# Substitutions in a minibinder against a GNAT family acetyltransferase

The target is a GNAT family acetyltransferase from Gammaproteobacteria.

Target sequence: MSTVSVDDLADGQVIALLQEHHKKMHEYSPPESIHALDTNKFYNPALTFWSAREAGELLGCGALYALSDTSGEIKAMKTSDTHLRKGVAKSILNEIILESGQRGYTRLYLETGTHAAFLPAISLYKTAGFVECAPFGDYNEDPYSVFFVREHQQP

Starting binder sequence: SEEELERLIEEFERLLREAAREPTEENFEELVRVLKEIFRKNRDQSVDEFRELFMELIDLSVKEFRDNRELHMEMDKEFMIIGKDFDDRDEEQ

Folding the sequences together gives this model.
Amino acid sequence: MSTVSVDDLADGQVIALLQEHHKKMHEYSPPESIHALDTNKFYNPALTFWSAREAGELLGCGALYALSDTSGEIKAMKTSDTHLRKGVAKSILNEIILESGQRGYTRLYLETGTHAAFLPAISLYKTAGFVECAPFGDYNEDPYSVFFVREHQQP
Amino acid sequence: SEEELERLIEEFERLLREAAREPTEENFEELVRVLKEIFRKNRDQSVDEFRELFMELIDLSVKEFRDNRELHMEMDKEFMIIGKDFDDRDEEQ
Repeated sequence: MSTVSVDDLADGQVIALLQEHHKKMHEYSPPESIHALDTNKFYNPALTFWSAREAGELLGCGALYALSDTSGEIKAMKTSDTHLRKGVAKSILNEIILESGQRGYTRLYLETGTHAAFLPAISLYKTAGFVECAPFGDYNEDPYSVFFVREHQQP
Repeated sequence: SEEELERLIEEFERLLREAAREPTEENFEELVRVLKEIFRKNRDQSVDEFRELFMELIDLSVKEFRDNRELHMEMDKEFMIIGKDFDDRDEEQ
């Protein structure tokens, strides 16, 4: 039984997963178009991390960045290559969406790549109600980037 | 069968190397034809099985074409077609 919870990064497993993710991004996009978090920026107080674990084993992670008083940005979404069950990423995403609502955010954003390798992630986001949008925050138009927004719907 | 899929993946790898060595239109078209056949023969696979195969073939393509930006971009376009076609079918179910 897997558990999704806020992660304090203390055991290094999330950091290791994201270091591998960051290296992989260079295979799909030029360096100037890569917006994945560097390891030394993980301890930003505006970031909250979640991990999915089963019996102590890390299955995946994701993060929420406090972009403004009313908006957040999803970052650092990654699942372990050895966990092919589609529910892990969805469970993490649902927890982040829930937290954004509890914070009172009206919008939740994300940026991802345009390479075919990002299609599985894009499909997950669309299923969760994200739609394509213009660049947000400090992002600019970039042929290697695509941007999504989810407007928080009231119950 | 699994043996047939392995044969097709091996053929895809060979054609990747051939297209990288000699980037002709004929070599690229043959490469794309085999890529499409792999997914045609595995139409009934689960979403997780599709994703695993899709990412595996992307990684092979990226590895072989890392020094040829034009081939890299052309293969990316072909993978985009396949991925979007799968997403459309999944939504209908």

All structures and binding changes described here are computational predictions, not experimental observations.

## Trial 1: p.Met55Asp

The p.Met55Asp variant is dropped, as it is predicted to bind far worse than the starting design, which remains the reference. In binder helix 3, Met55 rests against target Ala117 and Pro120. With aspartate there, the binder cannot be placed reliably on the target. A short, charged side chain probably pays to shed its water and gets little back from these nonpolar neighbours.

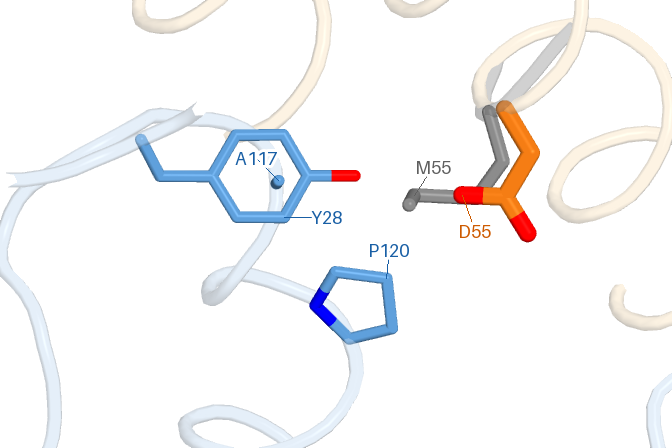
The p.Met55Asp variant laid onto the reference pose, with the old side chain gray, the new one orange, and target Tyr28, Ala117 and Pro120 blue. The close-ups each come from a single predicted structure, whose polar contacts are dashed; the description keeps to bonds found in a majority of the models.

## Trial 2: p.Gly83Ala

For p.Gly83Ala, the computed verdict is strongly destabilizing for binding, so glycine stays. Gly83, in binder helix 4, only grazes target Leu119, and the alanine variant has no trustworthy bound arrangement. Glycine may matter for the room it leaves: where helices approach closely, even a methyl group can be too much.

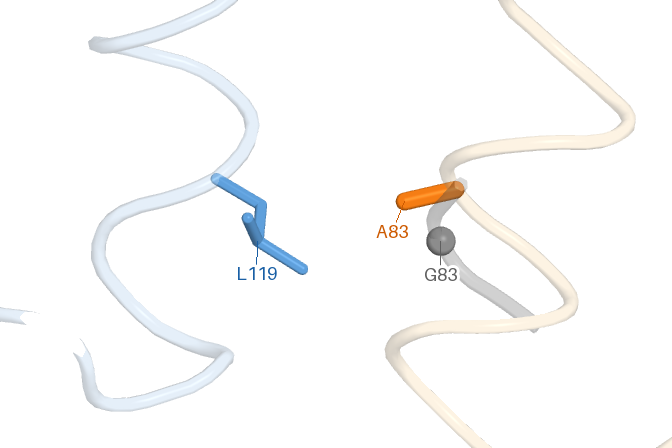
Close-up of p.Gly83Ala with target Leu119.

## Trial 3: p.Asp76Asn

The modelled grip of the p.Asp76Asn variant tightens, and it becomes the reference. Asp76, in binder helix 4, lies against target His115 and hydrogen-bonds to the backbone of target Ala116. Asparagine keeps these contacts and adds a hydrogen bond to His115, plausibly because its similarly sized, neutral amide can donate as well as accept. Elsewhere, binder His72 gains a hydrogen bond to target His115, and binder Phe86 settles against target Leu119 and Pro120.

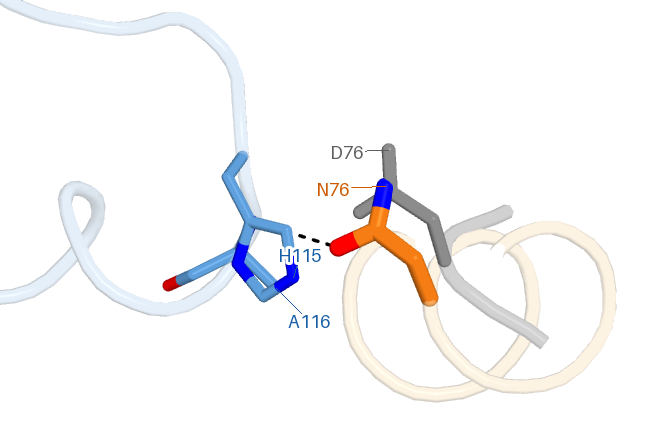
Close-up of p.Asp76Asn with target His115 and Ala116.

## Trial 4: p.Ile58Phe

Computed against the reference, p.Ile58Phe is strongly negative for binding and is discarded. Ile58, in binder helix 3, covers target Ala116 and Ala117, whereas the phenylalanine variant yields no dependable complex. Both side chains are hydrophobic, so shape is the likely problem, with too little space for a rigid ring.

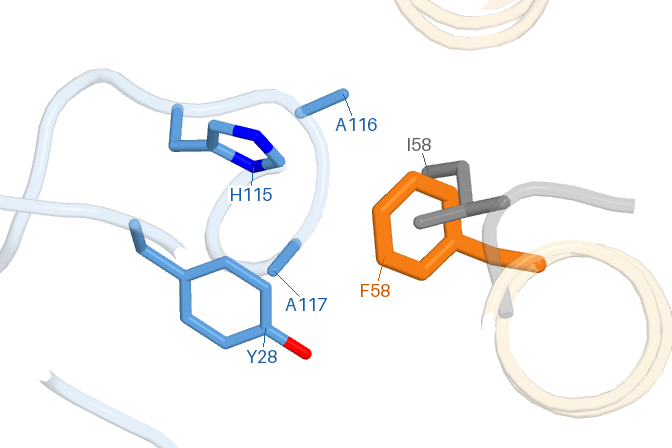
Close-up of p.Ile58Phe with target Tyr28, His115, Ala116 and Ala117.

## Trial 5: p.Phe54Ser

Placing p.Phe54Ser in the binder produces much looser predicted binding, and the reference stands. Phe54, in binder helix 3, presses against target Ala116 and Pro120. With serine, the binder's position becomes uncertain. A small polar group presumably cannot replace the ring's broad nonpolar surface.

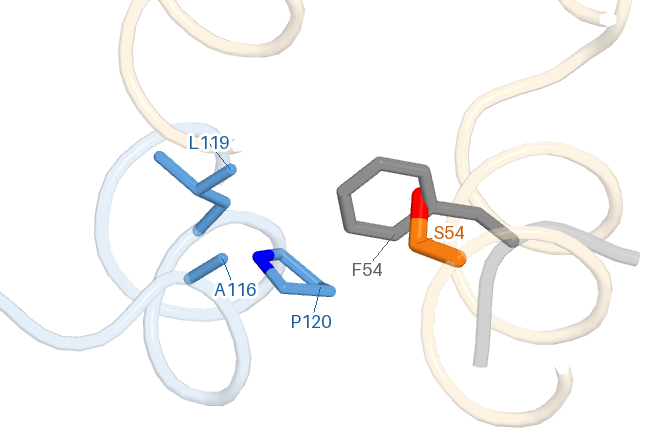
Close-up of p.Phe54Ser with target Ala116, Leu119 and Pro120.

## Trial 6: p.Arg51Asn

Introducing p.Arg51Asn raises the binder's predicted affinity, and the substitution joins p.Asp76Asn in the reference. Arginine and asparagine both contact target Pro120 from helix 3. Elsewhere, binder Phe54 gains contact with target Leu119, while binder Phe86 loses its contacts with target Leu119 and Pro120 and its backbone hydrogen bond to target Ser123.

These shifts do not clearly explain the gain. One possibility is that it helps to remove a positive charge near target Arg85 and Lys86.

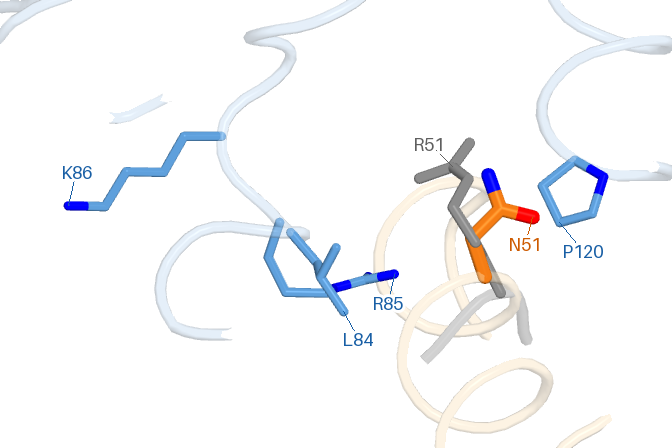
Close-up of p.Arg51Asn with target Leu84, Arg85, Lys86 and Pro120.

## Trial 7: p.Met80Lys

The p.Met80Lys variant shows no real gain or loss in predicted binding, so methionine stays. Met80, in binder helix 4, sits against target Ala116 and Leu119. Lysine preserves these contacts, touches target His115 and hydrogen-bonds to the backbone of target Thr114, while binder Val62 picks up contact with target Tyr28. Lysine's hydrocarbon stem seems to stand in for methionine, and the new bond may only repay the cost of partly burying a charge.

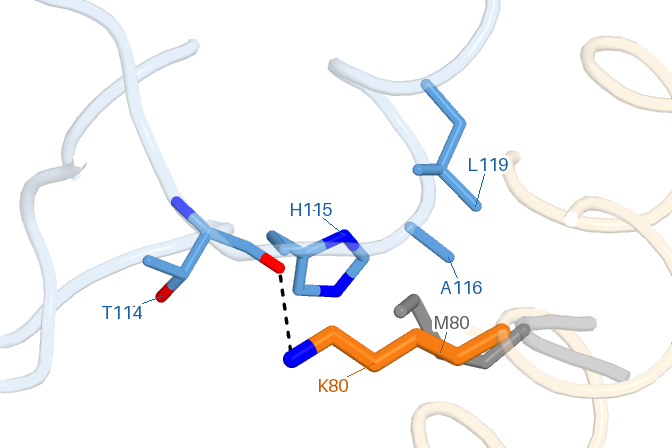
Close-up of p.Met80Lys with target Thr114, His115, Ala116 and Leu119.

## Trial 8: p.Asn76Gln

The substitution p.Asn76Gln is predicted to destabilize binding and is set aside. Glutamine still leans on target His115 but lacks asparagine's hydrogen bonds to that residue and to the target Ala116 backbone. Its extra methylene probably carries the amide out of position.

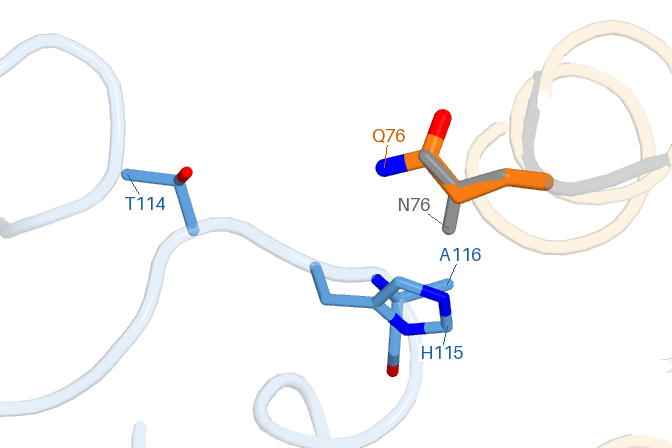
Close-up of p.Asn76Gln with target Thr114, His115 and Ala116.

## Trial 9: p.Asn76Ser

With p.Asn76Ser, the binder's computed grip loosens, so the reference keeps asparagine. Serine retains the contact with target His115 and the hydrogen bond to the target Ala116 backbone, but loses the hydrogen bond to His115. Of aspartate, asparagine, glutamine and serine, only asparagine makes that bond, which suggests why it is preferred.

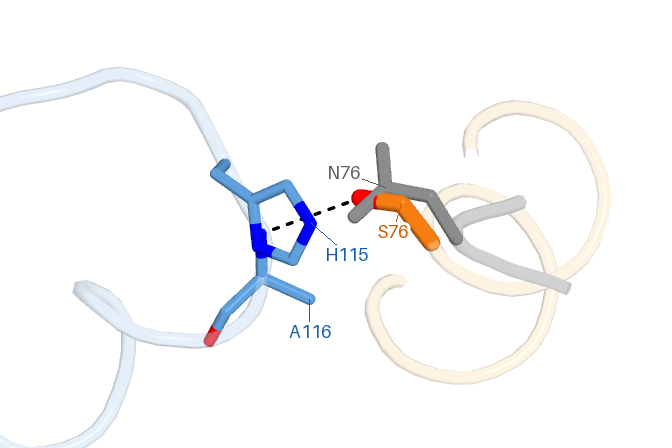
Close-up of p.Asn76Ser with target His115 and Ala116.

## Trial 10: p.Asp48Glu

Comparing p.Asp48Glu with the reference gives an essentially flat result for computed binding, and aspartate stays. Asp48, in binder helix 3, only brushes target Arg85 and Lys86, while the longer glutamate lies against Arg85. The charge is unchanged, and closer contact with a flexible side chain appears to be worth little.

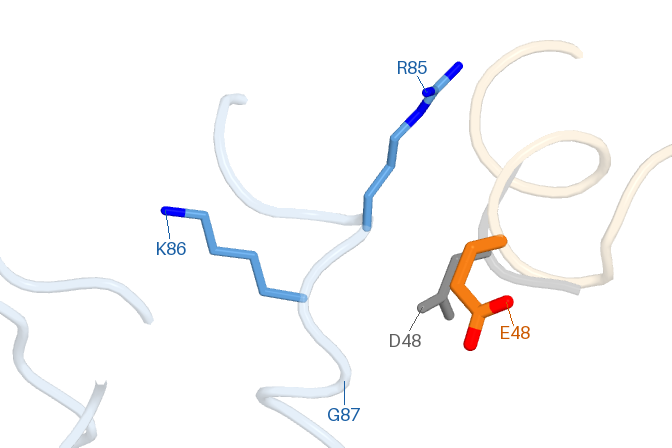
Close-up of p.Asp48Glu with target Arg85, Lys86 and Gly87.

## Trial 11: p.Asp87Tyr

Relative to the reference, p.Asp87Tyr produces tighter predicted binding and is carried forward. Asp87, in binder helix 4, makes only glancing contact with target Ser123. Tyrosine spreads across target Leu119, Pro120 and Ser123, and binder Met55 gains contact with target Leu84. The ring probably extends the nonpolar interface over a patch that the short carboxylate leaves uncovered.

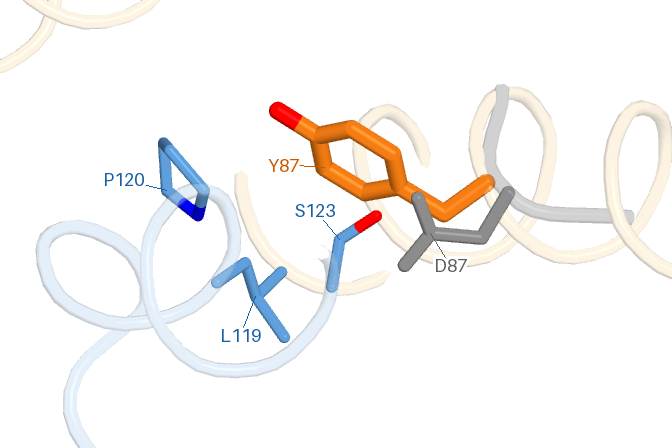
Close-up of p.Asp87Tyr with target Leu119, Pro120 and Ser123.

## Trial 12: p.Asp88Lys

Introducing p.Asp88Lys keeps the expected affinity about the same, and the reference is unchanged. Neither side chain makes lasting contact with the target from this helix 4 position, which likely explains why reversing the charge matters so little. Binder Met55 loses its contact with target Leu84 at no apparent cost.

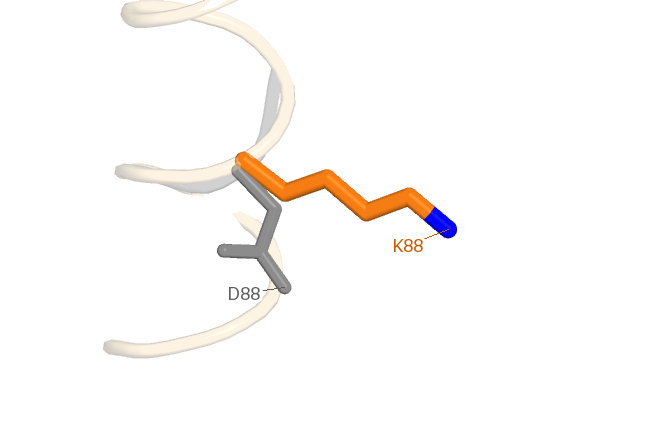
Close-up of p.Asp88Lys, with no target residue near enough to be drawn.

## Trial 13: p.Glu52Lys

The p.Glu52Lys variant is predicted to bind about as well as the reference and is not adopted. Glutamate and lysine alike merely skim target Leu84 from binder helix 3. The position seems too peripheral for its charge to count for much.

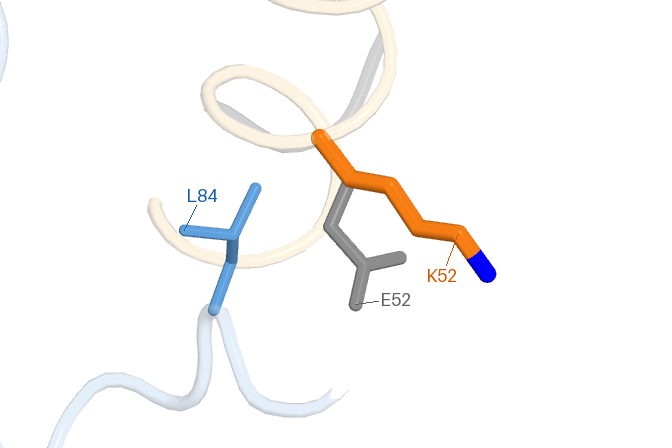
Close-up of p.Glu52Lys with target Leu84.

## Trial 14: p.Asp48Glu

For p.Asp48Glu, now in a binder carrying Tyr87, the computed verdict is neutral for binding, so the reference holds. Binder Asp48 here rests on target Lys86, whereas glutamate rests on target Arg85. Binder Glu49 and Glu52 gain salt bridges to that arginine, with Glu52 also lying against it, while binder Met55 loses contact with target Leu84. Salt bridges at the rim may add little because water competes for the charges.

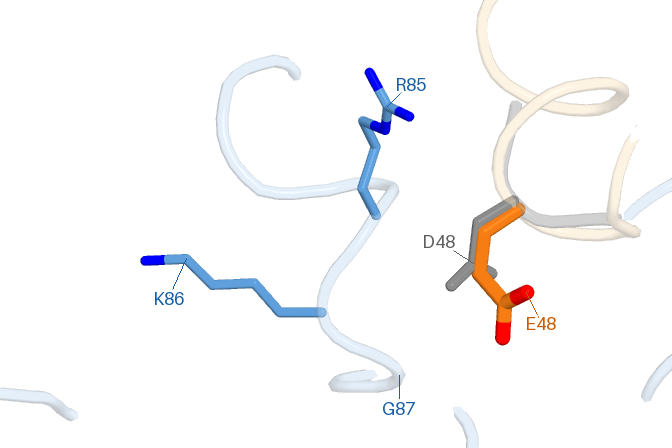
Close-up of p.Asp48Glu with target Arg85, Lys86 and Gly87.

## Trial 15: p.Val62Tyr

The predicted grip of the p.Val62Tyr variant loosens, and valine is retained. Val62, in binder helix 3, nestles against target Glu27 and Tyr28. Tyrosine still touches Glu27 and hydrogen-bonds to it, but gives up Tyr28. The new polar bond apparently does not make up for the lost nonpolar fit.

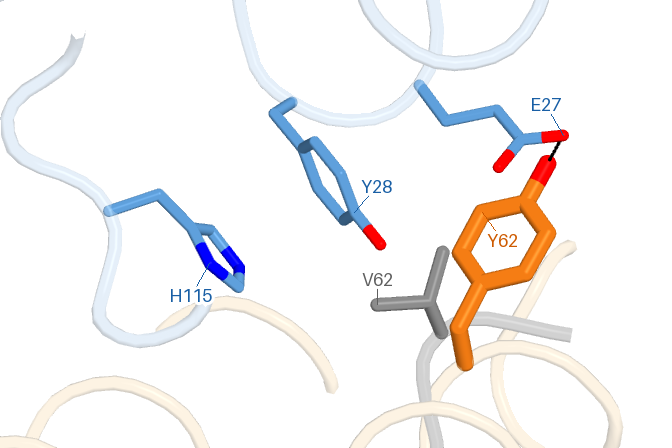
Close-up of p.Val62Tyr with target Glu27, Tyr28 and His115.

## The final design and what the target favors

The best design is p.Arg51Asn + p.Asp76Asn + p.Asp87Tyr. It is predicted to bind far better than the start, with a confidently modelled interface.

Final binder sequence: SEEELERLIEEFERLLREAAREPTEENFEELVRVLKEIFRKNRDQSVDEFNELFMELIDLSVKEFRDNRELHMEMNKEFMIIGKDFYDRDEEQ

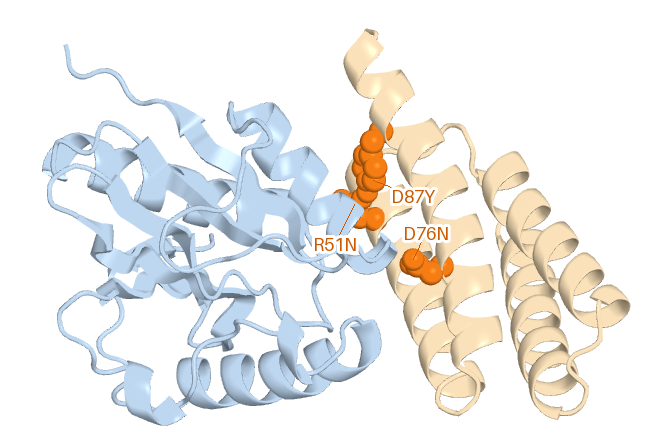
The whole final complex, with the target pale blue, the binder pale orange and the side chains that differ from the start as orange spheres.

The predictions favor closely fitted nonpolar cover over target Ala116, Ala117, Leu119 and Pro120. The binder supplies it through aromatic Phe54 and Tyr87, flexible Met55 and branched Ile58, along with a long side chain at position 80, where methionine and lysine fare alike. Binder Gly83 appears to leave necessary room.

Around this patch, they favor asparagine at binder position 76, hydrogen-bonded to target His115 and the Ala116 backbone, asparagine over arginine at 51, and compact valine at 62. The final model also has salt bridges from binder Asp59 and Arg66 to target Lys24 and Glu27, respectively, and hydrogen bonds from binder Asp59 and His72 to target Tyr28 and His115, though no trial substitutes these residues.

In the binder, the predictions argue most strongly against aspartate at 55, a small polar residue at 54 and added bulk at 58 or 83. They also disfavor a longer or shorter side chain at 76 and a large ring at 62. Lengthening the acid at 48 or reversing the charge at 52 or 88 offers no clear predicted benefit.